The target is a protein with an antitoxin Xre/MbcA/ParS-like toxin-binding domain. Its site spans helical residues and neighbouring loops, mixing charged side chains with a hydrophobic stretch of valines and leucines.

Target sequence: MAWTLTVDRVIAPRDAASLRDPLPLLERLQRAFGQRAVSRLLDVGAGTVANWMSGKRSMSAPMIKRVIDLHDVFSRALQIYEPQVVVDWLLGNDRYLDGRRPIDVLVLEGAGPLVEALDGHASLGYP

The binder is a nanobody, numbered sequentially along its chain, and it starts as: DVQLVESGGGLVQPGGSLRLSCAASESISEDAVIAWYRQGPGEQRELVAVIYHGGILKYADSVKGRFTISRDNAKNMVYLLMSNLRPEDTAVYYCNRGRDAPWGQGTQVTVSS

Computed backbone of the complex, before any changes:
């Protein structure tokens, strides 16, 4: 059975090439931030990340999208900041997001606004 | 384990008002992020209004000035007051804690003469 959810659950079948295997992305996030930070950013228990990495448990489509979005933001932010600064930014308050927490904006709106905020950081030299 | 249940939808004439309710099954943090989404016939679900952490409010451009999101923590309720309704506001409305959370049944709003 195949179905298409383009907004909130499953990427469309015609985008199968864009359904990247999230485990390499998750591994990269874990290496850069540590397991604890990744668990906090994804709002899951530490055991959940380990079970995904070992294959004992699969990720839901929404969680796969969140990992992909987080990795995209992470890759851009690391051009400017060290990993711990990126974690502090994601969980803190950002003036370019009108005082909102970047991690909340990522969950509700996706990566676009975060990329714009990072462009602002580069112009002013601070998060 | 917090369940969110939408209610308050109905049939209303253009220019009318409705207040939608989002009931939480248990107490939620005053800083919890709560959003209203809607999905029209044959359309993708879209974000309508959000209470962000710290009480910051954001709205879709299509509803700014007409819709107001608010919360009543004593009643574990979040509301969407919709004013000056238009036929294009016809949709199933959902409240949710983020697009990665399970969706409820929603509440139908129909704006028709």
């Amino acid at each position: 059975m195949a179905w298409t959810l383009t907004v909130d659950r499953v990427i469309a079948p015609r985008d199968a090439a864009s359904l990247r295997d999230p485990l390499p992305l998750l591994e990269r996030l874990q290496r850069a931030f540590g397991q604890r930070a990744v668990s906090r950013l994804l709002d899951v228990g530490a055991g959940t990340v380990a079970n995904w990495m070992s294959g004992k448990r699969s990720m839901s489509a929404p969680m796969i999208k969140r990992v992909i979005d987080l990795h995209d933001v992470f890759s851009r932010a690391l051009q400017i900041y060290e990993p711990q600064v990126v974690v502090d930014w994601l969980l803190g308050n950002d003036r370019y997001l009108d005082g909102r927490r970047p991690i909340d904006v990522l969950v509700l709106e996706g990566a676009g606004p975060l990329v714009e905020a990072l462009d602002g950081h580069a112009s002013l030299g601070y998060p | 384990d917090v369940q969110l249940v939408e209610s308050g939808g109905g049939l209303v004439q253009p220019g009318g008002s409705l207040r939608l309710s989002c009931a939480a099954s248990e107490s939620i943090s005053e800083d919890a992020v709560i959003a209203w989404y809607r999905q029209g016939p044959g359309e993708q679900r879209e974000l309508v209004a959000v209470i962000y952490h710290g009480g910051i409010l954001k709205y879709a451009d299509s509803v700014k000035g007409r819709f107001t999101i608010s919360r009543d923590n004593a009643k574990n309720m979040v509301y969407l007051l919709m004013s000056n309704l238009r036929p294009e506001d016809t949709a199933v409305y959902y409240c949710n804690r983020g697009r990665d959370a399970p969706w409820g049944q929603g509440t139908q709003v129909t704006v028709s003469s």

Nothing here has been made or tested, and all structures and binding effects are computed. Each variant edits the baseline, the best binder so far.

## Positions 52, 56 and 102

Are Y to H at position 52, I to L at 56 and P to S at 102 together beneficial, detrimental or neutral? The prediction is strongly detrimental.

In the baseline, Y52 of the binder's CDR2 loop lies against target R100, D104, V105 and L108 and hydrogen bonds to E109. Binder I56 meets target G99 and R100, while binder P102 makes no lasting contact. The variant has no reliable pose, and the smaller ring at 52 is only one suspect.

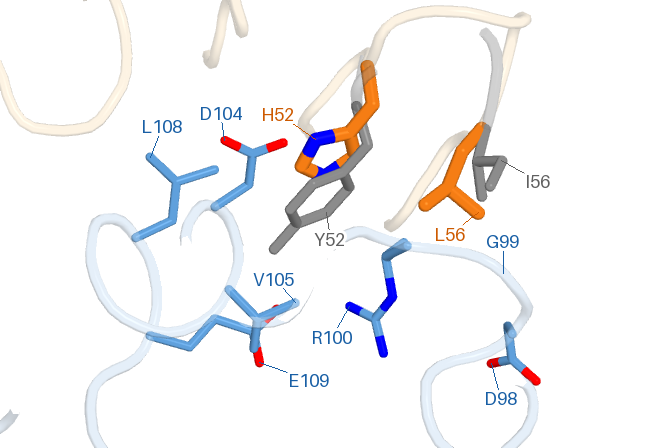
Y to H at 52 and I to L at 56, overlaid on the baseline pose near target R100, L108 and E109, with old side chains gray, new ones orange and target residues blue. Each close-up shows one of several predicted models, with close polar atoms joined by dashes; the discussion ignores those that don't recur across predictions.

## Positions 50 and 52

Is binding impaired by V to F at position 50 and Y to N at 52? Yes, severely, in the model.

Both original CDR2 residues rest on target L108, and no convincing pose survives their replacement. Phenylalanine may crowd that leucine, or asparagine may cover too little of it.

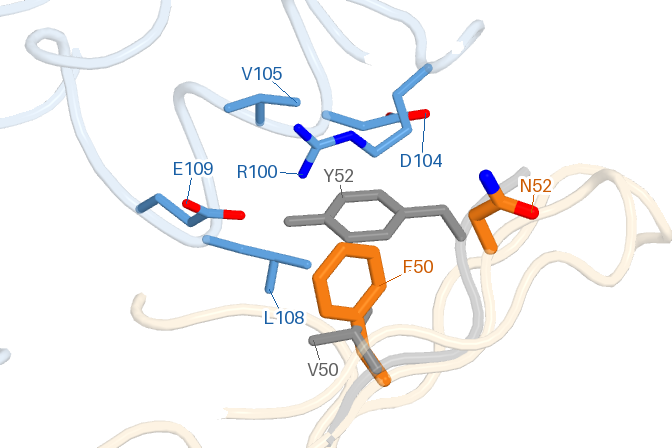
V to F at 50 and Y to N at 52, overlaid on the baseline pose beside target V105 and L108.

## Positions 33 and 99

Is the binder improved by V to I at position 33 and R to H at 99? It appears not; predicted binding hardly changes.

The pose shifts, though. In CDR1, I33 keeps valine's contact with target D104 but loses L108, as does binder V50. In CDR3, H99 gives up arginine's salt bridge to target D69 and its L108 contact, merely grazing R66 and V107. Escaping the like charge of target K65 may offset those losses.

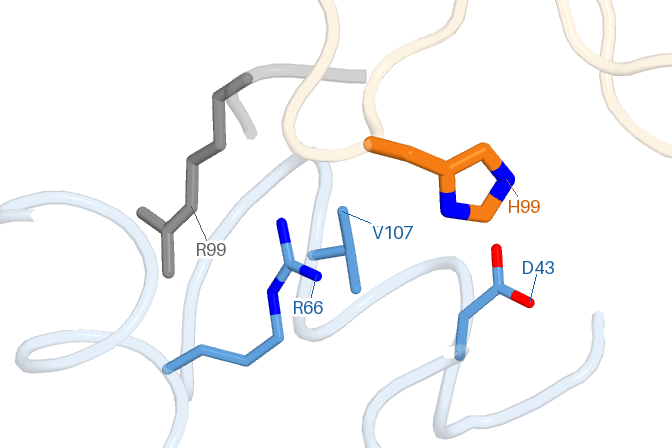
R to H at 99 near target R66 and V107, with the old binder overlaid on the new pose.

## Positions 52 and 56

What is the verdict on Y to G at position 52 with I to W at 56? The pair is computed to be highly detrimental.

Glycine removes the ring covering target V105 and L108, while tryptophan adds bulk beside target G99 and R100. Either could explain why the model finds no dependable pose.

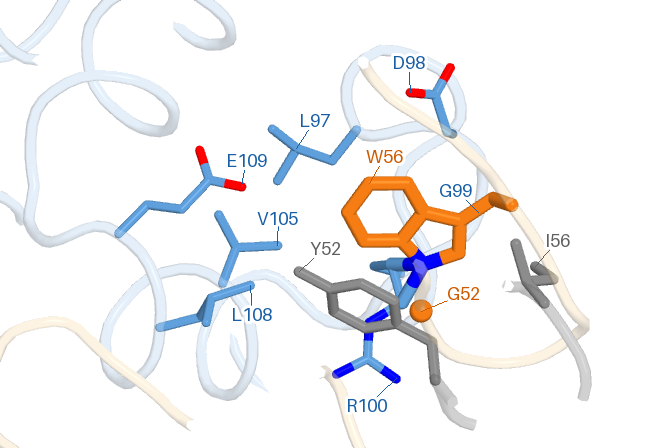
Y to G at 52 and I to W at 56, with target G99, R100, V105 and L108.

## Positions 32, 58 and 100

Does binding suffer from A to S at position 32, K to R at 58 and D to Y at 100? Not at all; it is predicted to be greatly enhanced.

Binder position 32 still makes no lasting contact, and R58 keeps lysine's salt bridge to target D98. The conspicuous change is in CDR3: where D100 touched target P62, Y100 lies along K65, R66, D69 and V107 and hydrogen bonds to D69. Binder Y52 also gains packing against target E109, and binder R99 against G110.

Tyrosine plausibly suits this patch because its ring can cover long side chains while its hydroxyl meets an acid, but no variant isolates it. All three edits enter the baseline.

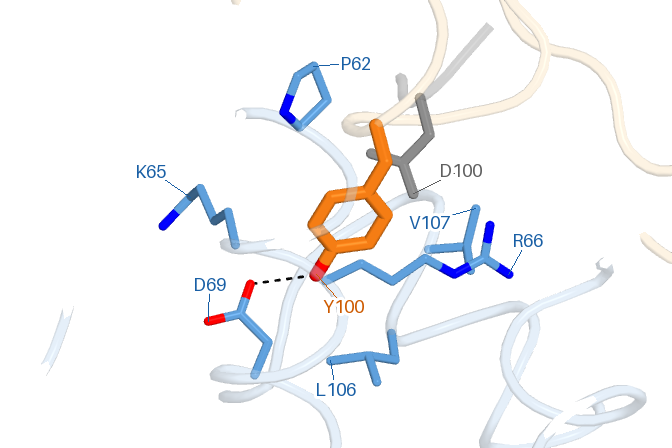
D to Y at 100, with target P62, K65, R66, D69 and V107.

## Positions 35 and 100

Do A to M at position 35 and Y to I at 100 improve the binder? Apparently not; modelled binding worsens sharply.

Binder A35 only brushes target L108, and methionine may not fit there. Isoleucine, meanwhile, cannot form tyrosine's hydrogen bond to target D69. No trustworthy pose emerges.

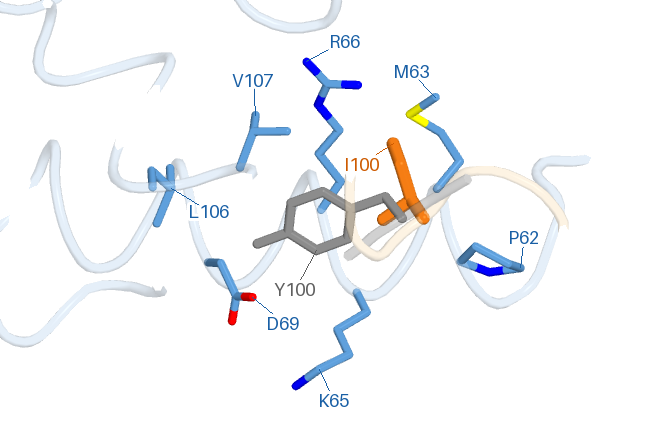
Y to I at 100, overlaid on the baseline pose near target K65, R66 and D69.

## Positions 33 and 100

Are V to Y at position 33 and Y to E at 100 helpful, harmful or neutral? They are predicted to be very harmful.

Tyrosine is much larger than the valine that touched target D104 and L108, and glutamate brings negative charge toward target D69. With the pose uncertain, neither crowding nor repulsion can be confirmed.

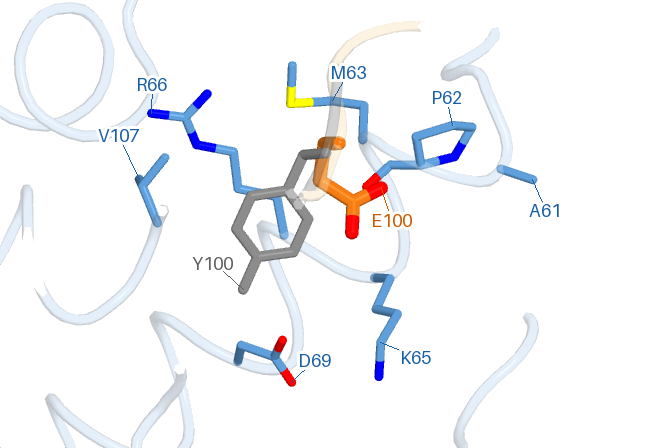
Y to E at 100, overlaid on the baseline pose near target K65, R66 and D69.

## Positions 52 and 100

Is binding weakened by Y to I at position 52 and Y to F at 100? Yes, the model expects a large loss.

The edits remove the side chains that hydrogen bond to target E109 and D69 respectively, and no credible pose remains. Because the ring at 52 goes too, this does not show that the hydroxyl at 100 is essential.

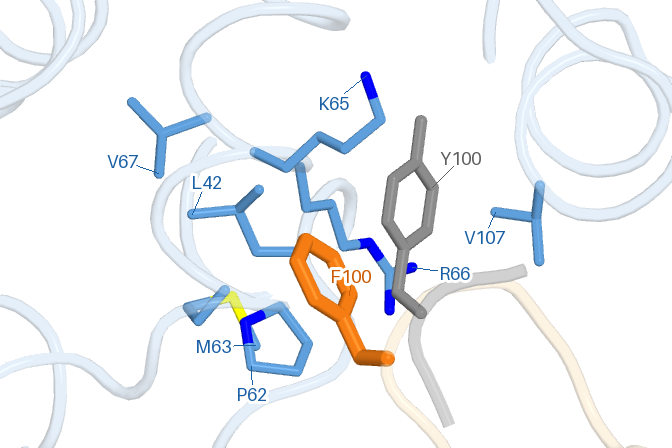
Y to F at 100, overlaid on the baseline pose near target K65, R66 and V107.

## Position 52

Does Y to W at position 52 make a better binder? It appears so; predicted binding improves.

Tryptophan keeps the packing against target R100, D104, V105, L108 and E109 but drops the hydrogen bond to E109. Binder A35 settles against target L108, while the framework loses Y37's hydrogen bond to the L108 backbone and L47's contact with E109.

This lone edit suggests that broad ring coverage matters more here than those hydrogen bonds. W52 joins the baseline.

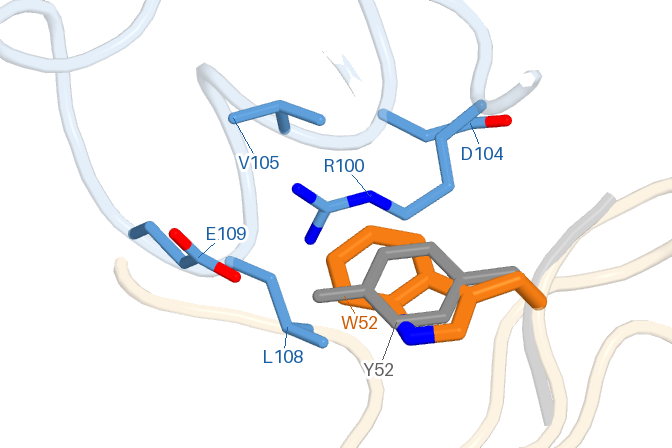
Y to W at 52 near target R100, V105, L108 and E109, with the old binder overlaid on the new pose.

## Positions 58 and 99

How should R to Y at both positions 58 and 99 be classed? As strongly detrimental, by prediction.

Binder Y58 loses the salt bridge to target D98. Y99 keeps a backbone hydrogen bond with target V107 and still touches E109 and G110, but loses the D69 salt bridge, a hydrogen bond to the L106 backbone and packing on V107 and L108. Binder Y100 trades target V107 for L106 and G110, and binder A35 leaves L108. Losing both charge pairs is a likely contributor.

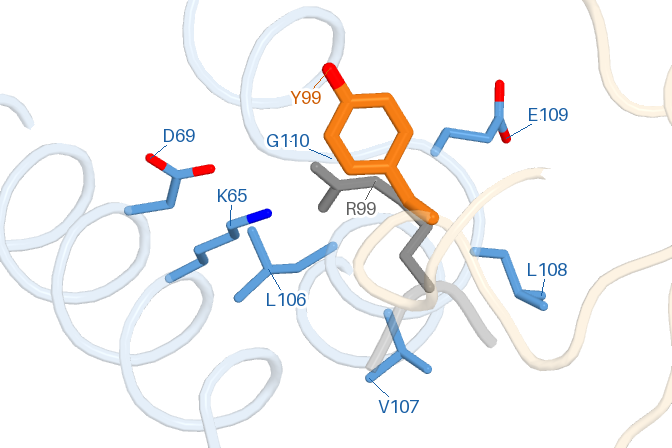
R to Y at 99, with target D69, L106, V107 and G110.

## Positions 34 and 101

Is binding hurt by I to V at position 34 and A to S at 101? No, it is computed to be enhanced.

Neither position, in CDR1 and CDR3 respectively, touches the target consistently before or after, so contacts do not explain the gain. Both edits are carried forward.

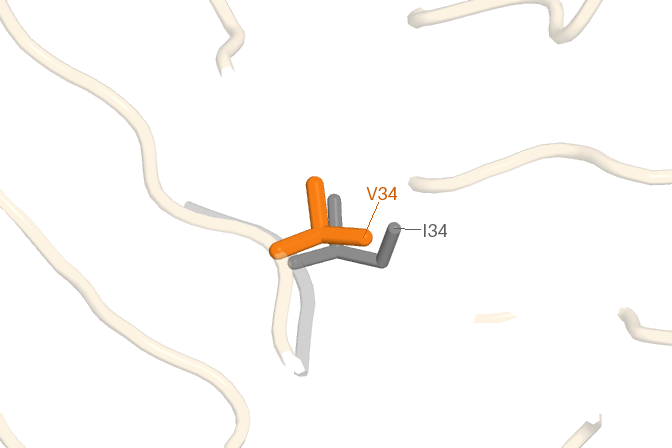
I to V at 34, with no target residue close enough to be drawn.

## Positions 33 and 57

Is the binder improved by V to P at position 33 and L to I at 57? Seemingly not; the prediction stays about level.

Proline keeps valine's contact with target D104 and adds L108, but binder A35 and V50 both lose that leucine, perhaps cancelling the gain. Binder position 57 stays out of the interface, and the baseline stands.

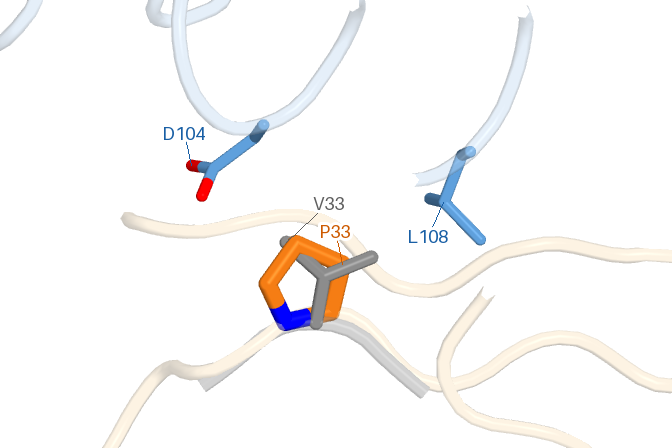
V to P at 33, with target D104 and L108.

## Positions 33, 52 and 100

Are V to A at position 33, W to I at 52 and Y to W at 100 beneficial, detrimental or neutral? In the model, they are severely detrimental.

The first two shrink side chains resting on target D104, and the third replaces the tyrosine bonded to target D69. No pose is dependable, and the blame cannot be divided.

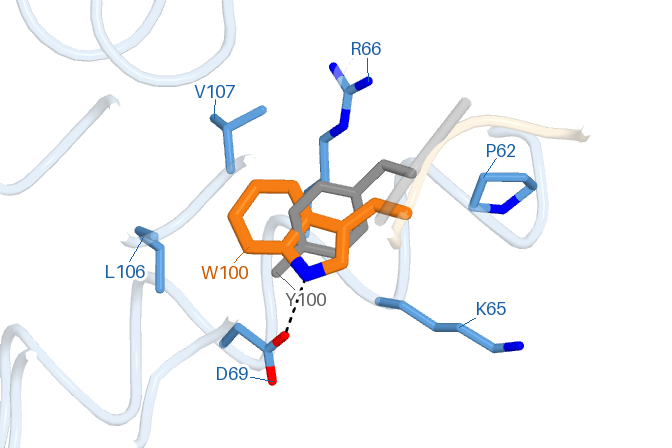
Y to W at 100, with target K65, R66, D69 and V107.

## Position 53

Is binding impaired by H to E at position 53? Yes, it is predicted to fall steeply.

Histidine in CDR2 rests against target R101, so an acid might seem a natural partner, yet this edit alone leaves no reliable pose. Perhaps the ring's packing matters, or nearby target D104 repels glutamate.

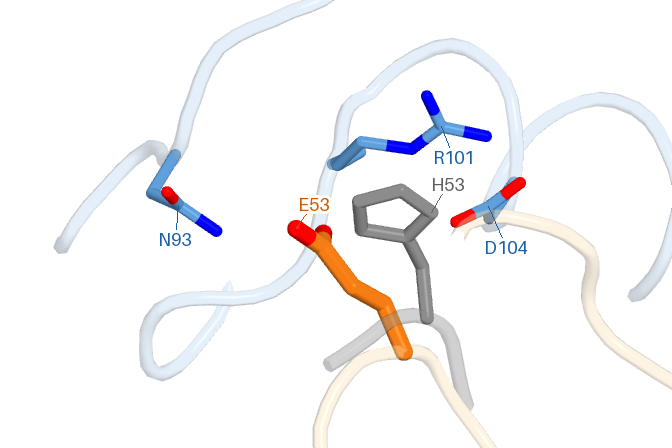
H to E at 53, with target N93, R101 and D104.

## Positions 53 and 99

Do H to Y at position 53 and R to S at 99 improve things? It appears not; computed binding is much worse.

Tyrosine puts a larger ring beside target R101. Serine has neither arginine's charge for target D69 nor its reach along V107 to G110. The pose becomes uncertain, and either edit could be responsible.

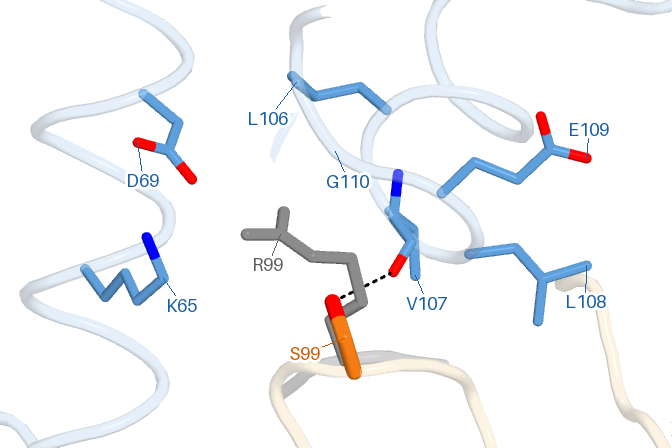
R to S at 99, with target D69 and L106 through G110.

## Positions 98 and 100

Is G to L at position 98 with Y to L at 100 a gain, a loss or neither? A large loss is expected.

Binder G98 skims target V107 and L108, where leucine may crowd the interface or constrain CDR3. L100 lacks tyrosine's ring and its bond to target D69. The model settles on no convincing pose.

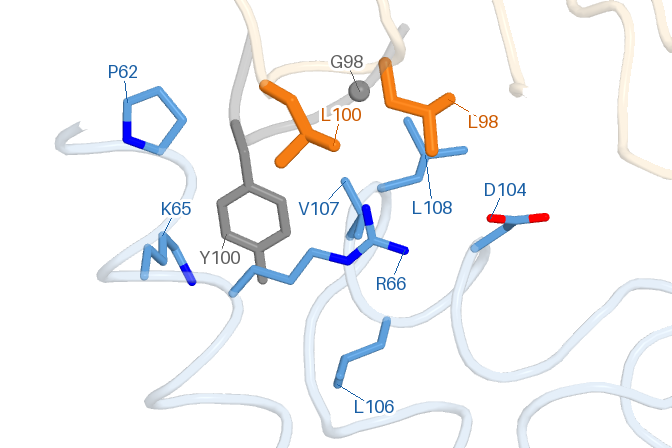
G to L at 98 and Y to L at 100, with target K65, R66, V107 and L108.

## What the target wants

The best design carries S32, V34, W52, R58, Y100 and S101. It has a confidently modelled interface and is predicted to bind far better than the start.

Final sequence: DVQLVESGGGLVQPGGSLRLSCAASESISEDSVVAWYRQGPGEQRELVAVIWHGGILRYADSVKGRFTISRDNAKNMVYLLMSNLRPEDTAVYYCNRGRYSPWGQGTQVTVSS

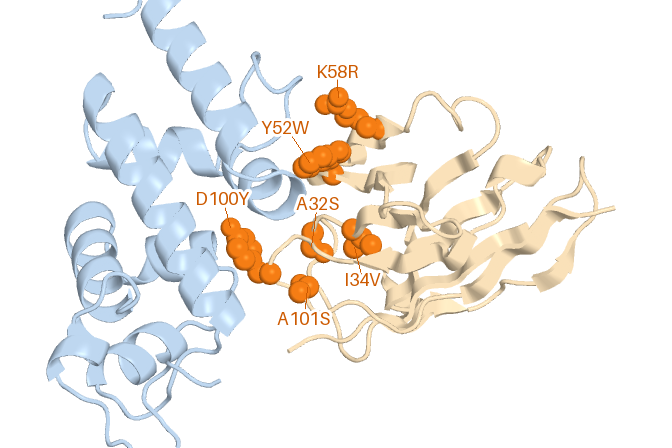
The final complex, with the target pale blue, the binder pale orange and side chains that differ from the start as orange spheres.

The predictions favor two aromatic anchors on the binder: tryptophan at 52, covering target R100, D104, V105 and L108, and tyrosine at 100, lying along target K65, R66 and V107 and hydrogen bonding to D69. Compact binder residues A35 and V50 flank target L108, V33 meets D104, and H53 and I56 cover the target loop from G99 to R101.

Around these, the modelled interface pairs binder arginines at 58, 97 and 99 with target D98, D43 and D69 respectively, although histidine at 99 is tolerated in one early variant.

The clearest thing to avoid is glutamate at binder position 53. The predictions also disfavor smaller side chains at 52, replacing the tyrosine at 100, added bulk at 35, 50 or 98, and removing the arginines at 58 and 99 together, though those warnings all come from combined edits.